Designing a nanobody against a bacterial CoA-binding domain

A tryptophan in a loop is the most distinctive residue of this site on a bacterial CoA-binding domain-containing protein. Around it lie helices that mix nonpolar side chains with charged ones. The binder is a 120-residue nanobody, numbered sequentially rather than by an antibody scheme. All structures and outcomes here are model predictions, so experiments could disagree.

Target sequence: MTAQDILRTKKTFAVVGATPDPWKYGYEVLATLIEAGYTVLPINPKYPEIEGIRCYASLADLPQKPEVVISALAPANTERVVEKVQELGIELLWMPPGCWSEEAVKKCEAIGQPFIYDVCPIGTLKMMQRGSEQK

Starting nanobody: QVKLQQSGGGLVQPGGSLRLSCAASESIIFIHISGWYRQAPGNQRELVATILILGGTKYADSVKGRFTISRDNAKNTVYLQMNNLEPGDTAVYYCNLQRRSRFGGPEEYWGQGTQVTVSS

At the start, the binder's CDR1 and CDR2 lie against the helix running through target Y27 and E35. Binder F30 reaches a second helix around target L125, and CDR3 meets the tryptophan, target W23. Every swap is in the binder, and each mutant is compared with the parent, meaning the best design so far.

1. If I53L and Q98R are introduced, binding is predicted to improve. In CDR2, L53 keeps its contacts with target A31 and E35 and trades packing against target Y27 for a backbone hydrogen bond to it. In CDR3, R98 rests against target W23 as the glutamine did. The new bond may help, but neither swap is tested alone. Both go into the parent.

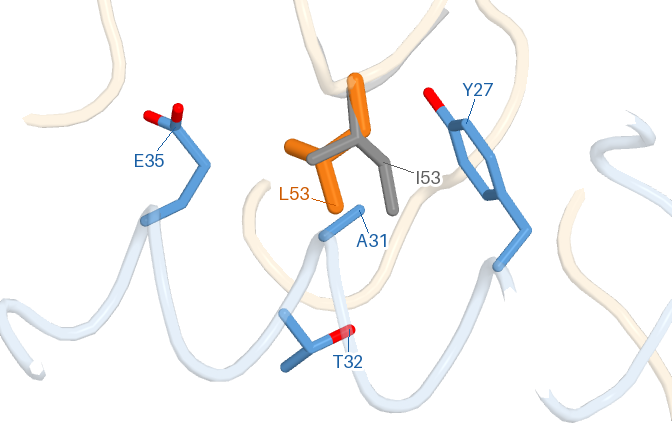
I53L beside target Y27, A31, T32 and E35, with the old side chain gray, the new one orange and target residues blue, as in all close-ups. These views use one predicted model apiece and draw its polar contacts as dashes; only those that persist from model to model count as bonds in the text.

2. Consider I29H with L52M, which is predicted to make binding much worse. In the parent, CDR1's I29 lies against target T32, E35 and A36 and makes a backbone hydrogen bond to T32, while CDR2's L52 touches target P22 and E51. The mutant cannot be placed reliably. A polar ring may be a poor substitute for isoleucine, though the methionine could also be responsible.

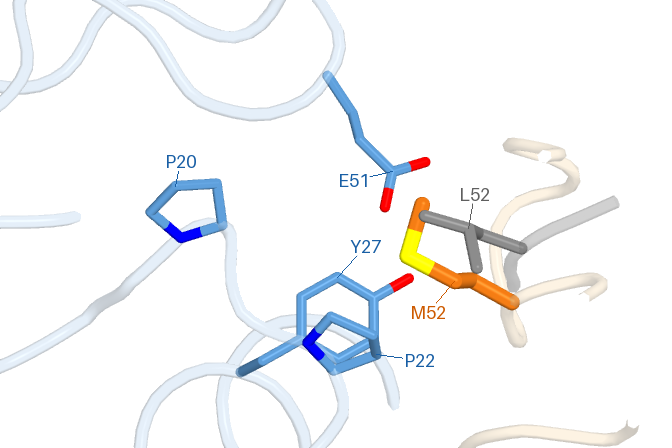
L52M with target P20, P22, Y27 and E51.

3. For P106I, the predicted effect on affinity is neutral. Proline and isoleucine both touch target W23 from CDR3, so either nonpolar side chain seems to serve. The parent keeps its proline.

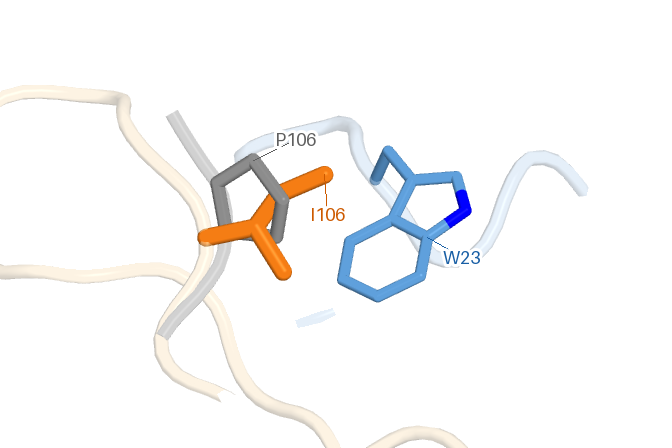
P106I next to target W23.

4. If I29L and L54I go in together, predicted binding weakens sharply. L29 loses both the packing and the hydrogen bond to target T32. In CDR2, L54 sits among target Y27, A31, I34, E51 and I53; isoleucine stays there but loses target I53 and picks up target L30 and E35. The salt bridge from binder E26 to target R130 also goes, as does a backbone bond from binder G55 to target E51. Both swaps merely move a branch point, suggesting that shape matters at one or both positions.

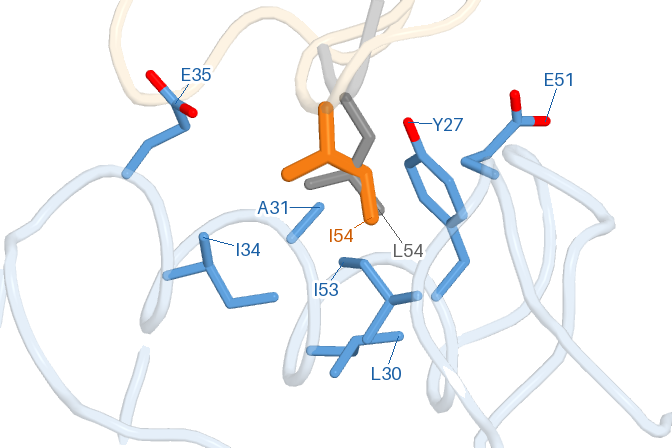
L54I among target Y27, L30, A31, I34, E35, E51 and I53.

5. Take I29F, L54V, G56A and R100K, a combination expected to hurt binding badly. No dependable complex emerges. Besides altering positions 29 and 54, it changes G56, whose backbone bonds to target E51, and CDR3's R100, which forms a salt bridge with target E28 and a hydrogen bond to the backbone of target W23. The blame cannot be divided.

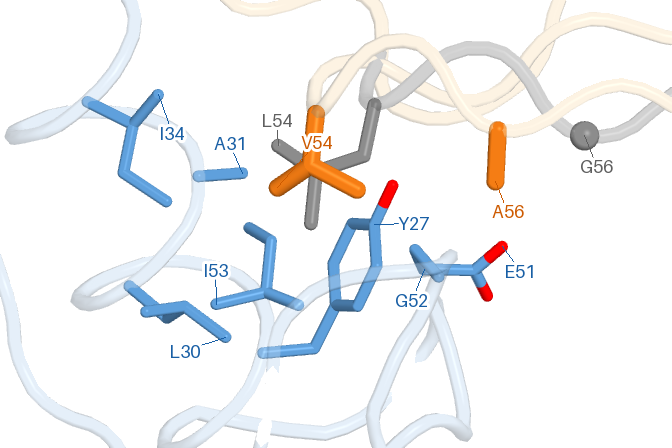
L54V and G56A with target Y27, L30, A31, I34, E51, G52 and I53.

6. For I29W plus R99Y, the prediction is a large loss of affinity. W29 leaves target E35 and A36 and contacts target L125 and Q129, the very residues that binder F30 loses. The big ring seems to displace its neighbor. Y99 removes a positive charge near target K126 and R130 but finds no lasting contact of its own.

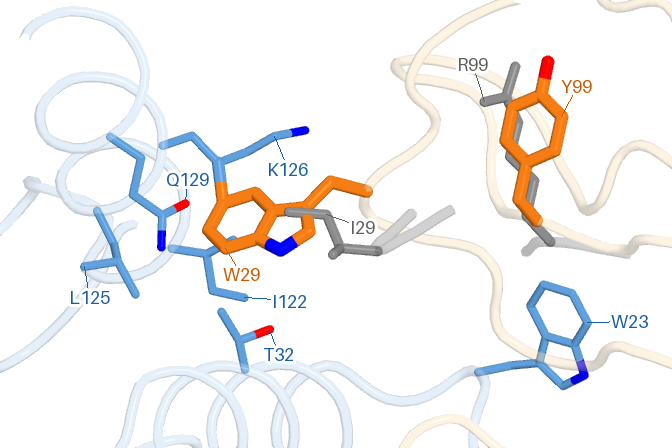
I29W and R99Y with target W23, T32, I122, L125, K126 and Q129, the old binder laid onto the new pose.

7. If L53R and R102G are introduced, binding is expected to fall steeply, and the model finds no convincing arrangement. CDR3's R102 only grazes target C120, whereas L53 lies against target A31 and E35. That makes the long, charged side chain at 53 the likelier culprit, though this is unproven.

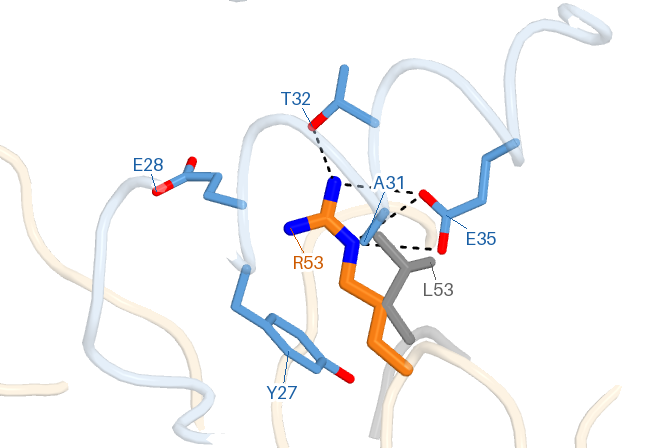
L53R with target Y27, E28, A31, T32 and E35.

8. Consider S27L with L54Q, which the model expects to worsen binding greatly. Its placement on the target is uncertain. CDR1's S27 only brushes target Q129, but L54 occupies a largely nonpolar pocket, where a glutamine amide would probably give up water without finding good partners.

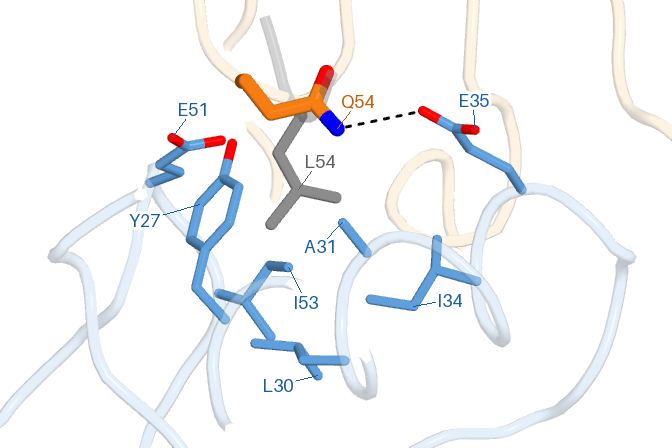
L54Q among target Y27, L30, A31, I34, E35, E51 and I53.

9. For H32Q alone, the predicted effect is higher affinity. The CDR1 histidine lay against target E28; glutamine instead reaches target P22 and Y27. Binder R100 gains packing against target W23, while binder L52 loses target P22 and binder G55 loses its bond to target E51. A flexible side chain may fit here more easily than a ring, but these mixed changes do not settle why. Q32 joins the parent.

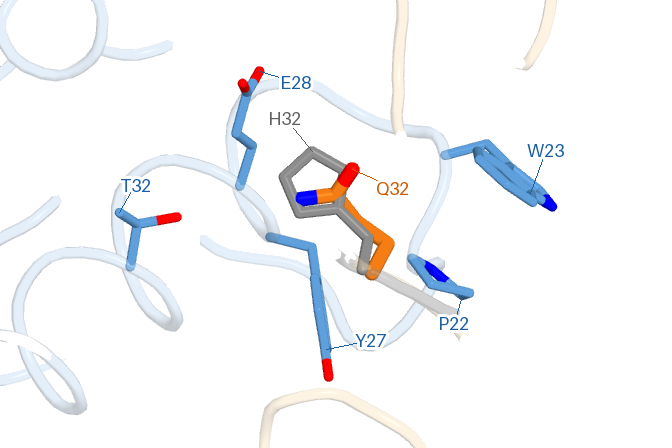
H32Q with target P22, W23, Y27, E28 and T32.

10. If S34A and P106I are introduced, predicted binding stays about the same. Position 34 in CDR1 has no consistent target contact as serine or alanine, and I106 again takes over proline's contact with target W23. Neither is kept.

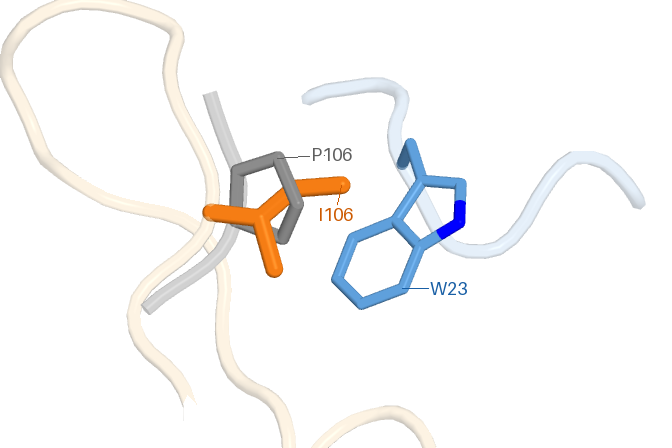
P106I beside target W23.

11. Take I29F with I33G, a pair predicted to damage binding severely. No trustworthy pose results. Phenylalanine may be too bulky where I29 meets the helix, while glycine removes the CDR1 side chain that covers target P22 and W23 and loosens the backbone. Either could be enough.

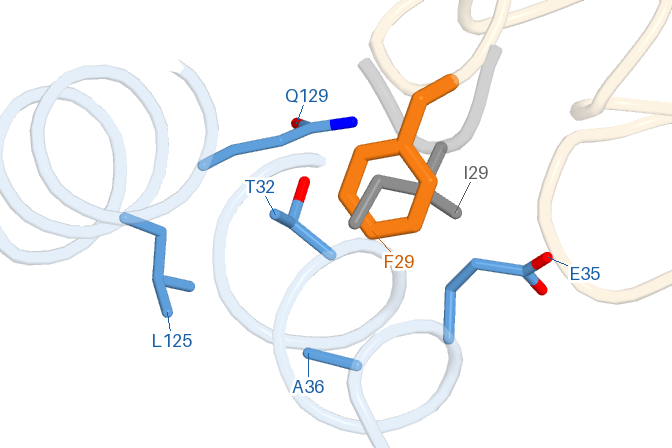
I29F with target T32, E35, A36, L125 and Q129.

12. For L52F plus L53Y, predicted affinity is far lower, and the complex cannot be modelled with confidence. The parent's leucines sit against target E51 and against target A31 and E35, respectively. Two adjacent aromatic rings plausibly crowd this part of CDR2.

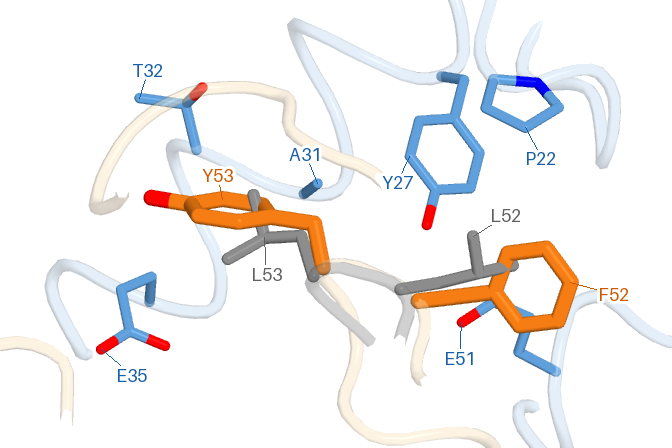
L53Y and L52F with target P22, Y27, A31, T32, E35 and E51.

13. If S27F, L52I, L53F and R100S are combined, binding is predicted to weaken greatly. The nanobody shifts. F27 touches target K126, and I52 and F53 both pack against target Y27, but position 53 loses its backbone bond. Binder I29 leaves target T32 and E35, and S100 retains only target W23, with no salt bridge. The new contacts apparently do not make up for the old ones.

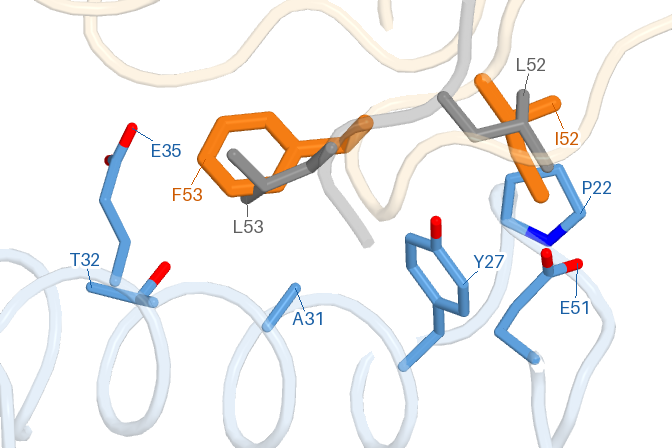
L53F and L52I with target P22, Y27, A31, T32, E35 and E51.

14. Consider L54R by itself, which is predicted to make binding far worse. The arginine abandons the pocket and touches only target P22. The pose moves, and the backbone bonds from binder positions 53 and 54 to target Y27 and from binder I29 to target T32 are lost. This is the cleanest evidence that L54 anchors the interface: even with target E51 nearby, the pocket does not seem to accept a charge.

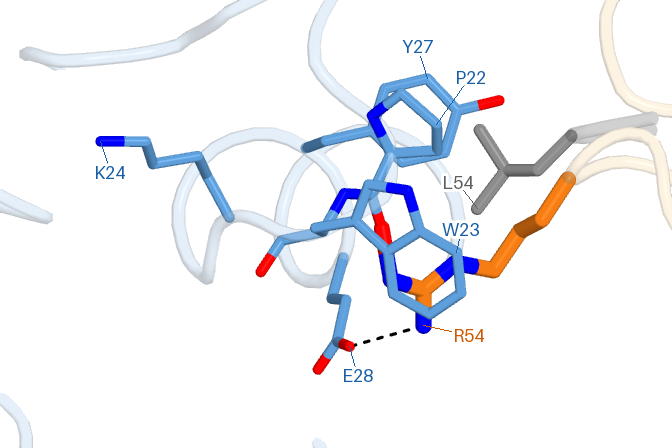
L54R with target P22, W23, K24, Y27 and E28, the old binder laid onto the new pose.

15. For I29L, Q32H, L53R and K58E together, the prediction is a steep drop in affinity. Some contacts look attractive: R53 forms a salt bridge with target E35 and a hydrogen bond to target T32, and H32 bonds to target E28. But L29 keeps only target E35, and binder F30 loses target I122, L125 and Q129. Position 58 stays out of contact. The polar gains probably cannot pay for the lost CDR1 packing.

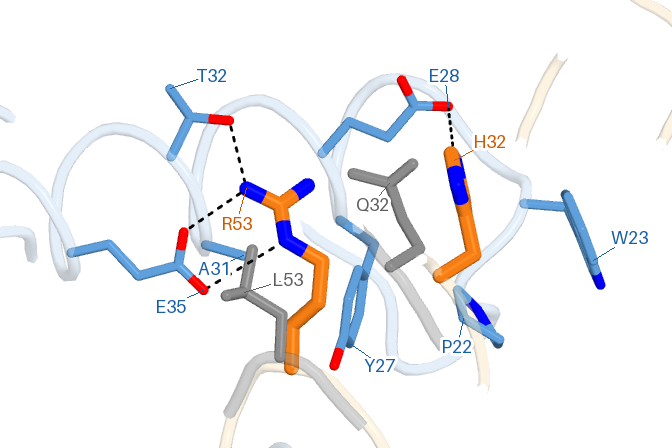
L53R and Q32H with target P22, W23, Y27, E28, A31, T32 and E35.

16. If I33V, G56Q, R99Y and R100Y are introduced, predicted binding weakens. V33 still covers target P22 and W23, Q56 keeps the backbone bond to target E51, and Y99 just skims target K126. The clearest loss is at 100, where tyrosine makes only glancing contact with target W23 and E28, giving up arginine's salt bridge and hydrogen bond. That is the likeliest cause.

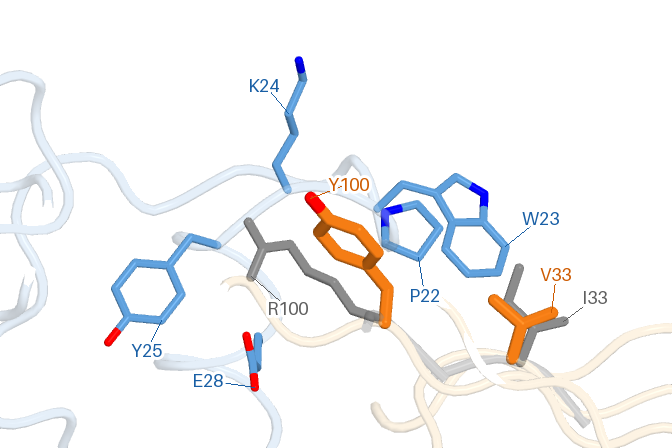
R100Y and I33V with target P22, W23, K24, Y25 and E28.

17. Take L52T, G56A, R98G and P106I, a set predicted to improve binding. Leucine only rested against target E51, whereas T52 adds hydrogen bonds to both that residue and target Y27. A56 keeps its backbone bond and adds packing against target E51. G98 nearly lets go of target W23, while I106 still touches it. Binder L53 loses its bond to target Y27 but gains contact with target T32. The threonine hydroxyl is an appealing explanation, though it is not isolated, and P106I alone was neutral. All four are kept.

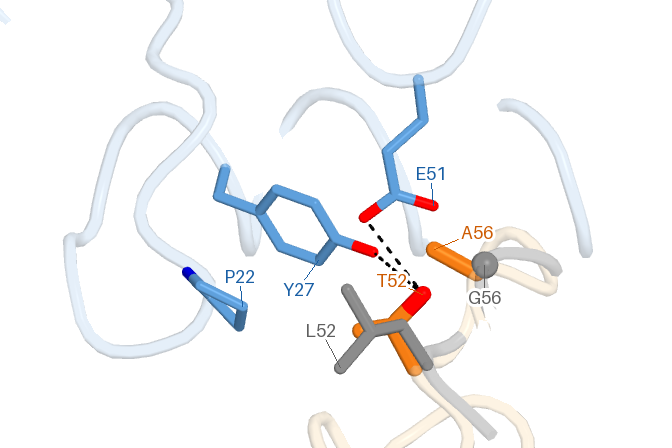
L52T and G56A with target P22, Y27 and E51.

18. For L54N plus G98E, the predicted effect is a large loss of affinity, with no credible pose. Asparagine puts a short polar group into the leucine's pocket, consistent with the earlier results at 54. The new acid near target W23 could also contribute.

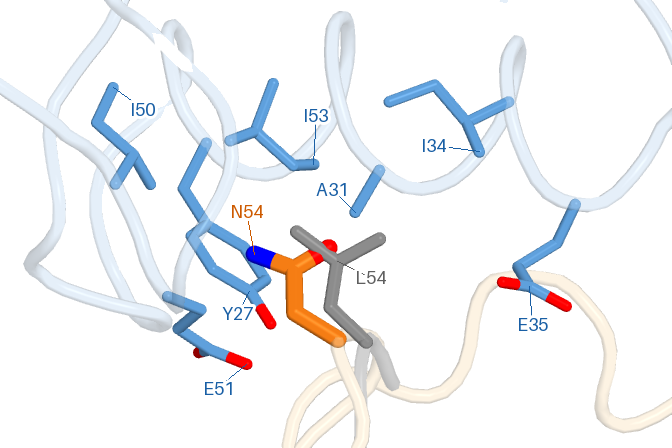
L54N with target Y27, A31, I34, E35, I50, E51 and I53, the variant laid onto the earlier design's pose.

The best design overall is mutant 17, carrying H32Q, L52T, I53L, G56A, Q98G and P106I relative to the start. It is predicted to bind far better than the starting nanobody, and its modelled interface is confident.

Final nanobody: QVKLQQSGGGLVQPGGSLRLSCAASESIIFIQISGWYRQAPGNQRELVATITLLGATKYADSVKGRFTISRDNAKNTVYLQMNNLEPGDTAVYYCNLGRRSRFGGIEEYWGQGTQVTVSS

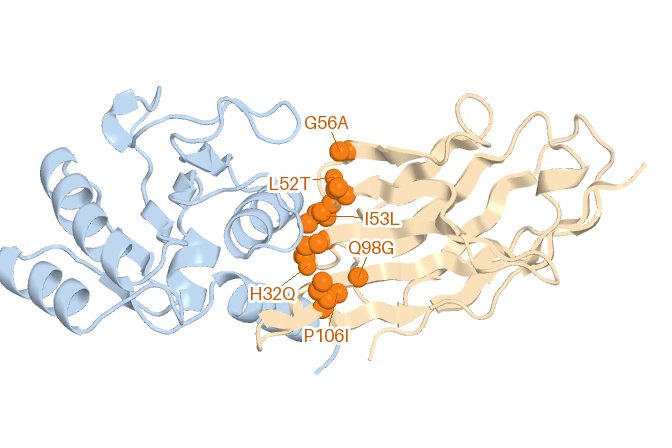
The final complex, with the target pale blue, the binder pale orange and side chains that differ from the start as orange spheres.

So what does this target want? The predictions favor closely fitting nonpolar side chains along its helices: binder L54 in the pocket around target Y27, A31, I34 and I53, binder L53 against target A31 and E35, binder I29 against target T32 and A36, and binder F30 reaching target I122 and L125. Every mutant that changes 29 or 54 fares far worse, even with isomers, although only L54R is tested alone and F30 is never varied.

Around that core, the predictions favor a small hydrogen-bonding residue at binder 52 for target Y27 and E51, glutamine over histidine at 32, an aliphatic side chain at 33 over target P22 and W23, and arginine at 100 to pair with target E28. Binder positions 34, 98 and 106 look more forgiving. Avoid polar or charged side chains at 54, rings at 29, rings or arginine at 53, and any new salt bridge that comes at the cost of the core's packing.